The target was a hydrogenase maturation protease from unclassified Eubacteriales.

Target sequence: MIKVMALGNVLMTDDGIGLKVLKEIEKSVLKVNTSIEVIYGETDFVYCLNNVCDDDIIIIVDGSYFEIKPGTVTVKSLSDCSGEFHKTSSQHQISLVDMIMDYKNNIEVYFIGIEVAIVDFGASLSDELNHMFEEICNGVLDGIKTIINSKSGGKNA

Starting binder sequence: GTIAKMEAQMKELDEMYETVKELKNSKNPKLRRLFKFFYPLYKKAKKTLDKVKASGKKRPTKKAMFQWAKTMAAVMMHMHLIMLNANQ

In silico complex, binder last:
């Protein structure tokens, strides 16, 4: 099963970007393949973990902080994650990935990060990400399609 | 401001810690395991806030705020799990 999970906190400005993007593109995501499930995990990592089955492909959509241009969409494989991702991400979503890899078997995990502009208390996205919202949505959808297509035709090299 | 809101969240977390700190030695192995996952996150939240306050700046850096948002999400989730399992 392919499971697309949005993480983040909508009450922390751009930390809610993954959730808002996935809500916008959900119908398009579900049309990419017949065996896709969309999960709004938010900050409930146990809910996320309980929705992971052995042999799943997990695609995490979340805000990221890679010190690059805000709104940049980054696609990475975390299944062969080593210390390199920990160093570049400084991300606590690694905690969920560690739990998945500890408790489930044969899981592939991919990360689609959306670079945050502002993180502070607040329920609205930054103006910067709002202005780029359609572009970000298109980038995330393309990232999901690329991951899924790499599995349907064999491993994409 | 932002630091005051972080301090309010930390105060709530400190109060929650006081209610569950004895679970380190609980006879229930599930609660002991949940506490073991919770405690490092709790300490990390305190350390993050201490660093922000020690900087002397009125507004935390984007890096500190991103780290705070992610740490608080994880620690509050583990606290929720502890509370659910303690009410069995």
């Amino acid at each position: 099963m392919i499971k697309v999970m949005a993480l983040g906190n909508v009450l922390m400005t751009d930390d809610g970007i993954g959730l808002k993007v996935l809500k916008e593109i959900e119908k398009s995501v579900l049309k990419v393949n017949t065996s896709i499930e969309v999960i709004y995990g938010e900050t409930d990592f146990v809910y996320c973990l309980n929705n992971v089955c052995d042999d799943d492909i997990i695609i995490i959509v979340d805000g990221s902080y890679f010190e690059i241009k805000p709104g940049t969409v980054t696609v990475k494989s975390l299944s062969d994650c080593s210390g390199e991702f920990h160093k570049t991400s400084s991300q606590h979503q690694i905690s969920l990935v560690d739990m998945i890899m500890d408790y489930k078997n044969n899981i592939e995990v991919y990360f689609i990060g959306i670079e945050v502009a502002i993180v502070d208390f607040g329920a609205s996205l930054s103006d910067e990400l709002n202005h780029m919202f359609e572009e970000i949505c298109n980038g995330v959808l393309d990232g999901i399609k690329t991951i899924i297509n790499s599995k349907s035709g064999g491993k994409n090299a | 401001g932002t630091i005051a809101k972080m301090e309010a969240q930390m105060k709530e977390l400190d109060e929650m810690y006081e209610t569950v700190k004895e679970l380190k030695n609980s006879k229930n192995p599930k609660l002991r395991r949940l506490f073991k996952f919770f405690y490092p996150l709790y300490k990390k939240a305190k350390k993050t806030l201490d660093k922000v306050k020690a900087s002397g700046k009125k507004r935390p850096t984007k890096k500190a705020m991103f780290q705070w948002a992610k740490t608080m999400a994880a620690v509050m989730m583990h606290m929720h799990l502890i509370m659910l399992n303690a009410n069995q």

Every structure and outcome here reflects a computed prediction of the interface, not a lab measurement.

## Variant 1: M6->A and K62->A

The starting design was the first parent, meaning the best design so far. Its M6, in helix 1, lay against target F121, while K62, in helix 3, touched target Y65 and A117 and hydrogen-bonded to the V116 backbone. The predicted call was no difference, so the parent stayed. Both alanines only grazed the target, but binder K63 gained a salt bridge to target E67, which may have compensated.

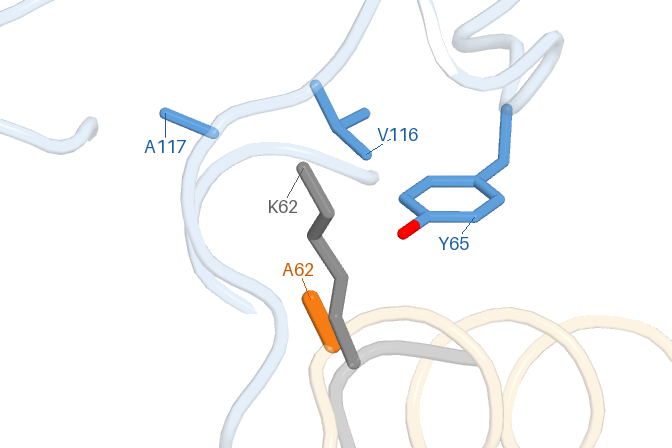
K62->A near target Y65, V116 and A117, with the old side chain gray, the new one orange and target residues blue. Throughout, dashed lines are the polar contacts of just the one model drawn; the text follows the consensus of the predictions, so the two can differ.

## Variant 2: R59->L and M77->Y

Binder R59, in a loop, formed a salt bridge with target D120, and M77, in helix 3, rested on target F45. This variant was predicted to bind far worse. L59 found no lasting partner, and Y77 hydrogen-bonded to target D44 instead of touching F45. Losing both a charge pair and a hydrophobic contact may have outweighed the contacts gained elsewhere.

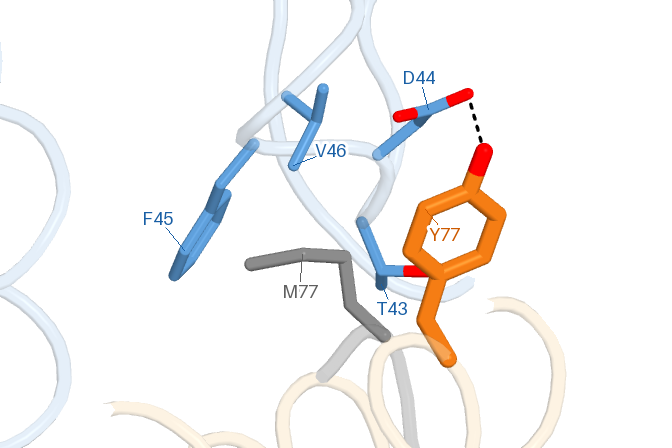
M77->Y near target T43, D44, F45 and V46.

## Variant 3: K62->R and K63->I

These adjacent helix 3 lysines both touched target Y65, with K62 also reaching A117 and the V116 backbone. Against the parent, the predicted outcome was a large loss. Both replacements kept the side-chain contacts, but the V116 hydrogen bond disappeared. Alanine had lost that bond without evident cost, so the contacts did not explain the drop.

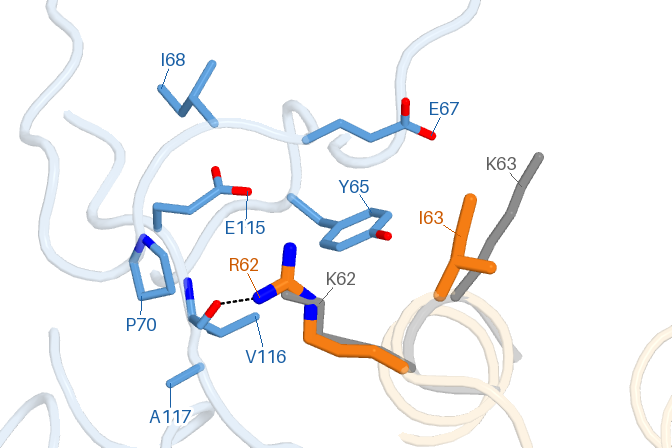
K62->R and K63->I near target Y65, V116 and A117.

## Variant 4: K63->M and M77->L

In helix 3, binder K63 leaned on target Y65 and M77 on target F45. The mutations likely left complex formation unaffected, and the parent was retained. M63 still met Y65, suggesting that a flexible, unbranched chain could stand in for lysine. L77 shifted to target D44, perhaps offset by new contacts such as binder F37 with target M99.

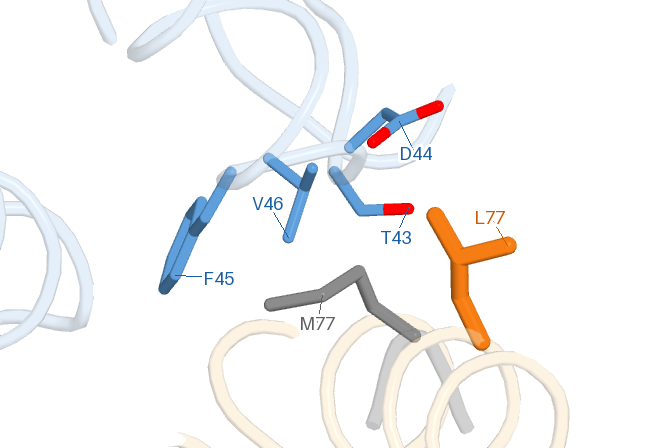
M77->L near target T43, D44, F45 and V46.

## Variant 5: T2->R and K44->S

Binder T2, at the start of helix 1, hydrogen-bonded to target D120 and touched F121, while K44, in helix 2, lay against target H92. The variant was expected to bind far less tightly than the parent. It could not be placed reliably on the target. Arginine may have been too long to replace threonine's short-range hydrogen bond, or serine too short to reach H92.

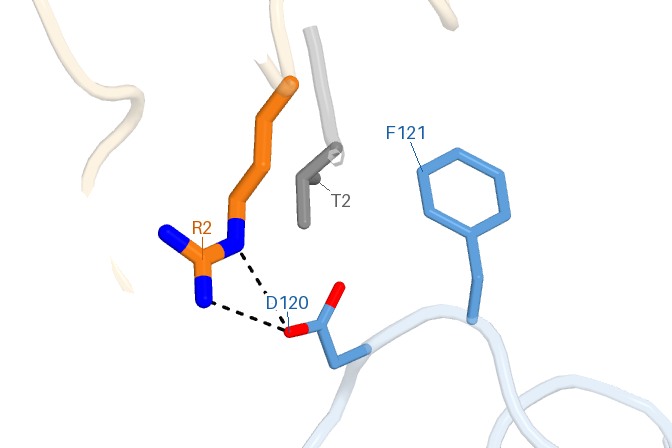
T2->R near target D120 and F121.

## Variant 6: F66->Y and M77->K

Binder F66, in helix 3, nestled among target G63, S64, Y65, V116 and V119, and M77 touched target F45. With these mutations installed, the binder was predicted to be inferior. Y66 hydrogen-bonded to the G63 backbone but lost V116, and K77 moved to target D44. Both added polarity where hydrophobic contacts had been, a plausible cost.

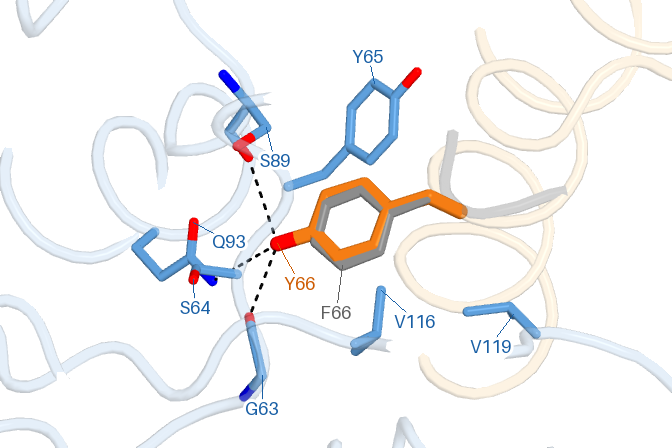
F66->Y among target G63, S64, Y65, V116 and V119.

## Variant 7: M65->W and Q67->H

In helix 3, binder M65 lay against target V119, and Q67 only brushed target H92. The predicted call was far worse. No dependable bound arrangement emerged. Tryptophan's rigid double ring may have crowded the space beside V119, though the histidine could also have contributed.

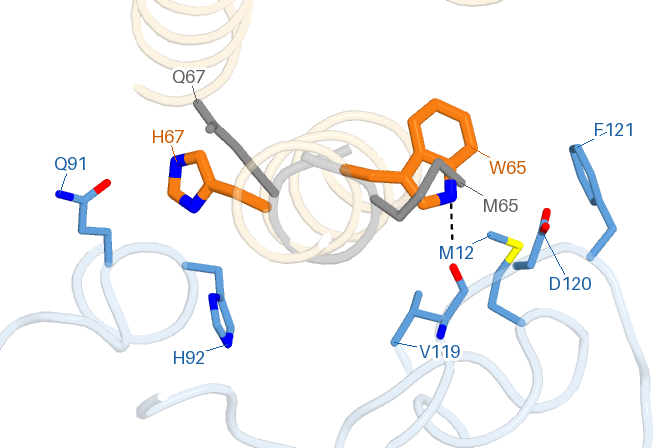
M65->W and Q67->H near target H92, V119, D120 and F121.

## Variant 8: K62->H and K70->S

Binder K62 met target Y65, V116 and A117. Further along helix 3, K70 formed salt bridges with target D15 and D62 and touched H92. This variant was modelled as binding far worse, and its position on the target was uncertain. Since K62 had tolerated alanine, the stronger suspect was serine, which could not balance the two aspartates' charge.

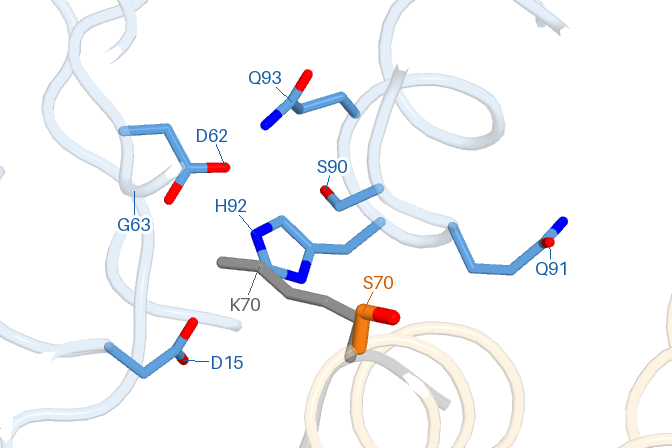
K70->S near target D15, D62 and H92.

## Variant 9: K5->E and M65->L

Binder K5, in helix 1, touched target F121, and M65, in helix 3, touched target V119. The computed outcome relative to the parent was a large loss. Both contacts survived, and L65 also reached target D120, so the contacts offered no clear explanation. Reversing the charge at position 5, near an acidic stretch of the target, was one possible cause.

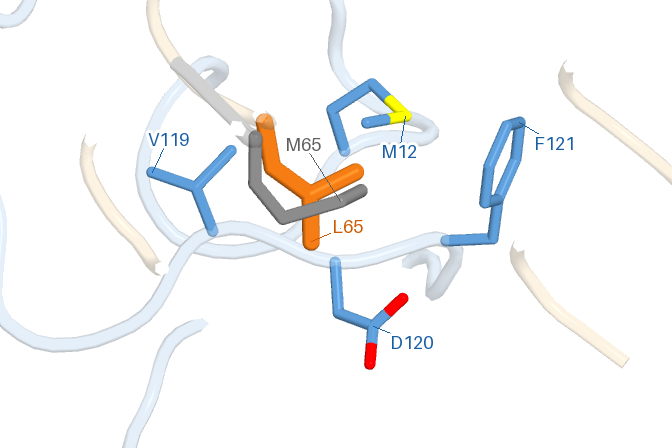
M65->L near target M12, V119, D120 and F121.

## Variant 10: K5->A and Q67->E

Binder K5 rested on target F121 from helix 1, while Q67 skimmed target H92 from helix 3. Together the mutations likely disfavored complex formation. A5 still touched F121, E67 had no persistent partner, and binder R59 lost its salt bridge to target D120. Both mutations made the binder more negative, which probably suited this aspartate-rich surface poorly.

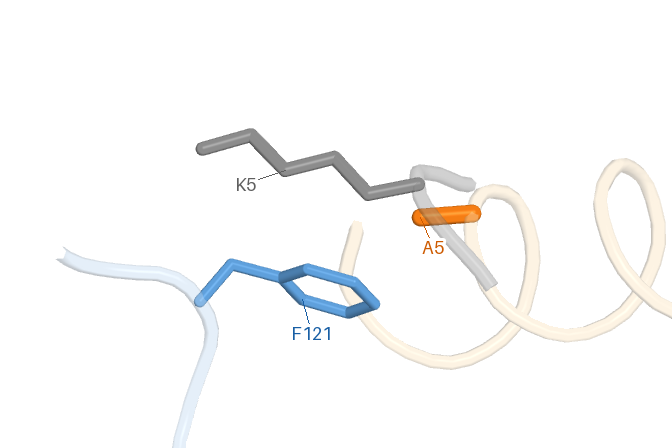
K5->A near target F121.

## Variant 11: K70->Y and M77->W

In helix 3, binder K70 paired with target D15 and D62, and M77 touched target F45. This variant was expected to bind far less tightly than the parent. The prediction settled on no trustworthy complex. Tyrosine could not replace the salt bridges, and two bulky rings on one helix face may have kept it from seating.

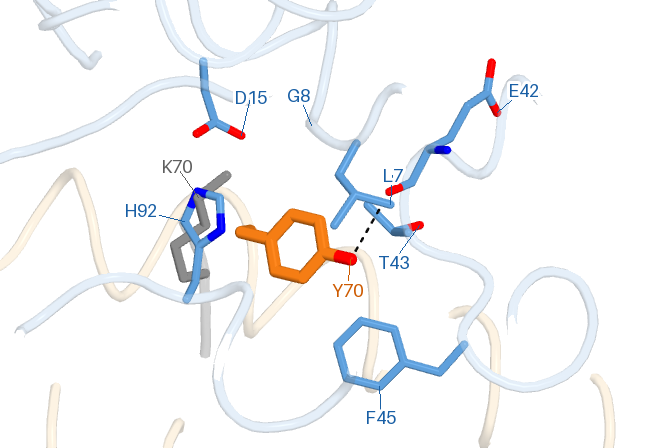
K70->Y near target D15, T43, F45 and H92.

## Variant 12: K70->E and A74->I

Binder K70 bridged target D15 and D62, while A74, one turn further along helix 3, hardly reached target F45. The mutations were predicted to give an inferior binder. E70 sat close to both aspartates, where repulsion probably counted against it. It did hydrogen-bond to target H92 and the Q91 backbone, and I74 touched F45, Q91 and H92, which may have softened the loss.

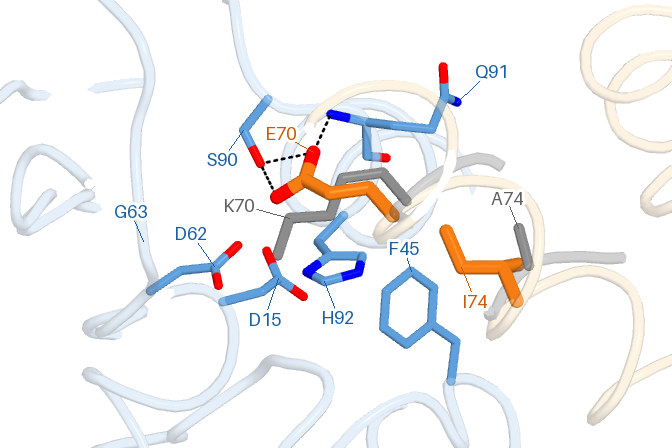
K70->E and A74->I near target D15, F45, D62, Q91 and H92.

## Variant 13: M6->L and M77->W

Binder M6, in helix 1, touched target F121, and M77, in helix 3, touched target F45. The predicted call was worse. L6 kept its contact, but binder T2 lost its hold on target D120 and F121. W77 left F45 for D44 and hydrogen bonds with T43. Either the loosened helix 1 or the bulky ring could have been responsible.

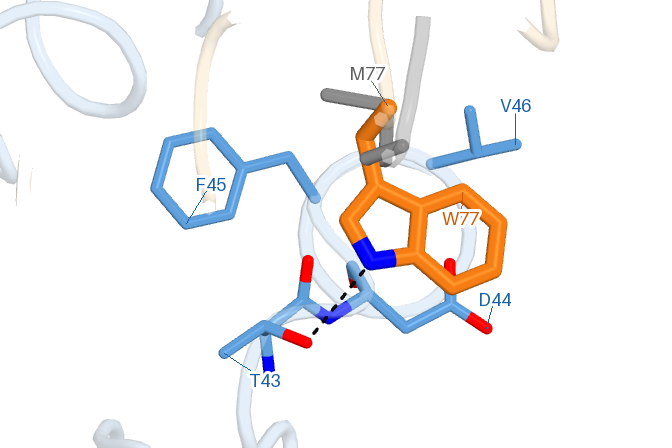
M77->W near target T43, D44, F45 and V46.

## Variant 14: M65->K and F66->S

These helix 3 neighbors both touched target V119, and F66 also covered target G63, S64, Y65 and V116. The variant was predicted to bind far worse. It had no well-defined placement on the target. Swapping two hydrophobic side chains for a charged one and a small polar one probably removed a central anchor.

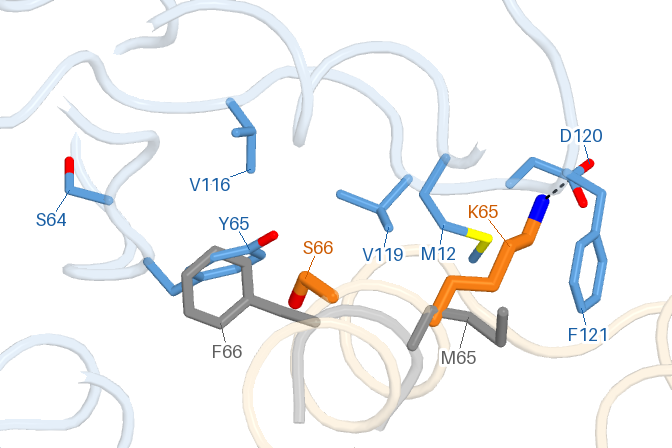
M65->K and F66->S near target S64, Y65, V116 and V119.

## Variant 15: R59->E and F66->I

Binder R59 reached from its loop to pair with target D120, and F66, in helix 3, filled the site between target G63 and V119. Compared with the parent, the predicted outcome was a large loss, with the bound arrangement left unresolved. Glutamate could have repelled D120, and branched isoleucine may have been a poor substitute for a flat ring.

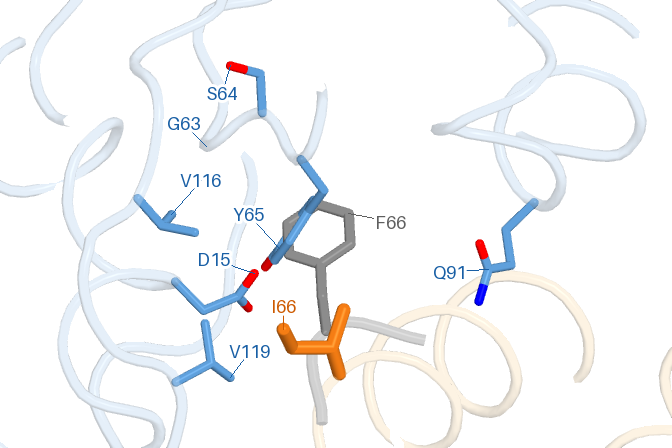
F66->I near target G63, S64, Y65, V116 and V119.

## Variant 16: L23->Y and H78->Y

Neither binder L23, in helix 1, nor H78, in helix 3, had a consistent target contact. The mutations likely favored complex formation by a wide margin, and this variant became the parent. Y23 stayed off the interface, while Y78 settled against target S95 and M99. Binder F37, A73 and M77 also gained contacts with target M99, F45 and L96, respectively. The larger ring plausibly extended the hydrophobic interface, though Y23 was never tested separately and may have contributed.

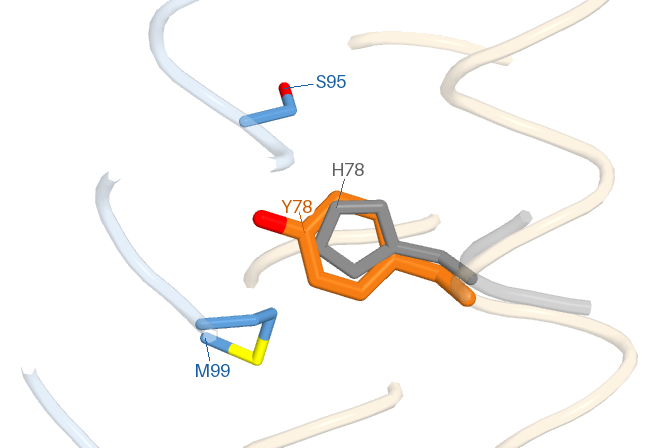
H78->Y near target S95 and M99, with the old binder laid onto the new pose.

## Variant 17: L34->I and K63->Y

In the new parent, L34 in helix 2 lightly touched target M99 and Y103, and K63 in helix 3 lay against target Y65. The variant was expected to bind far less tightly, and was dropped. I34 grazed only Y103, and Y63 still met Y65, changes too small to explain the result. As in variant 3, a less flexible, uncharged residue at 63 may have fitted poorly.

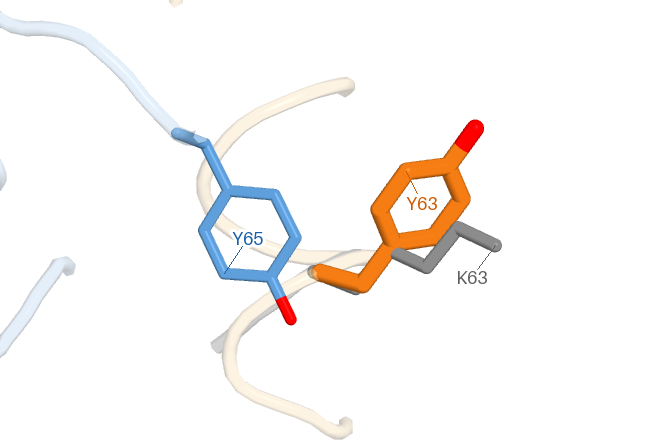
K63->Y near target Y65.

## Variant 18: T2->S and M77->A

Binder T2, in helix 1, hydrogen-bonded to target D120 and touched F121. M77, in helix 3, now contacted target F45, S95, L96 and M99. With these mutations installed, the binder was predicted to be superior, and both were kept. S2 preserved threonine's interactions, and A77 still touched F45 and M99, although binder F37 and A73 lost their recent gains. A smaller residue may have let helix 3 seat more comfortably, but neither mutation was tested alone.

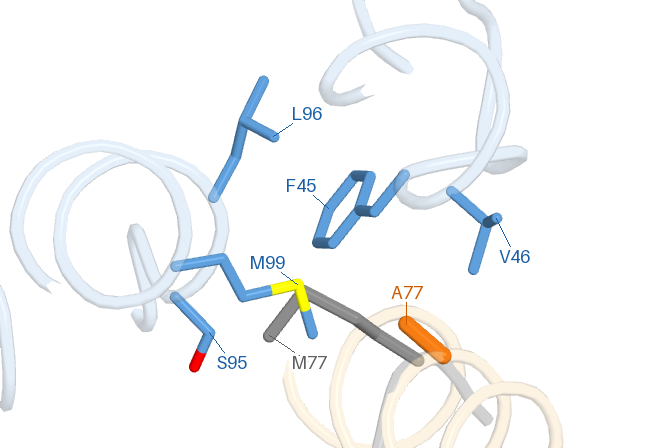
M77->A near target F45, V46, S95, L96 and M99.

## The final design and the target's preferences

Variant 18 was the best overall, carrying T2->S, L23->Y, M77->A and H78->Y. It was predicted to bind far better than the starting design, with a confidently modelled interface.

Final binder sequence: GSIAKMEAQMKELDEMYETVKEYKNSKNPKLRRLFKFFYPLYKKAKKTLDKVKASGKKRPTKKAMFQWAKTMAAVMAYMHLIMLNANQ

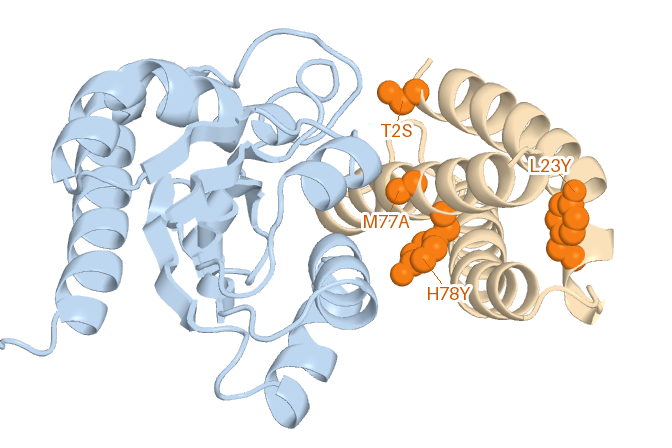
The whole final complex, with the target pale blue, the binder pale orange and side chains that differ from the start as orange spheres.

Because mutations came in pairs, the preferences at single positions were inferences. The predictions favored an interface carried by binder helix 3, with phenylalanine at 66 against target G63 to Y65, V116 and V119, methionine at 65 beside V119, and lysine at 70 between target D15 and D62. Further along, they favored alanine at 77 and tyrosine at 78, which joined L81 on the hydrophobic patch of target F45, V46 and M99.

At the edges, they favored a small hydroxyl side chain at binder position 2 for target D120, with K5, M6 and Q9 around target F121, and a flexible lysine or methionine at 63 against target Y65. The predictions argued against removing R59 or K70, adding negative charge near the target's aspartates, replacing F66, or putting bulky rings at 63, 65 or 77.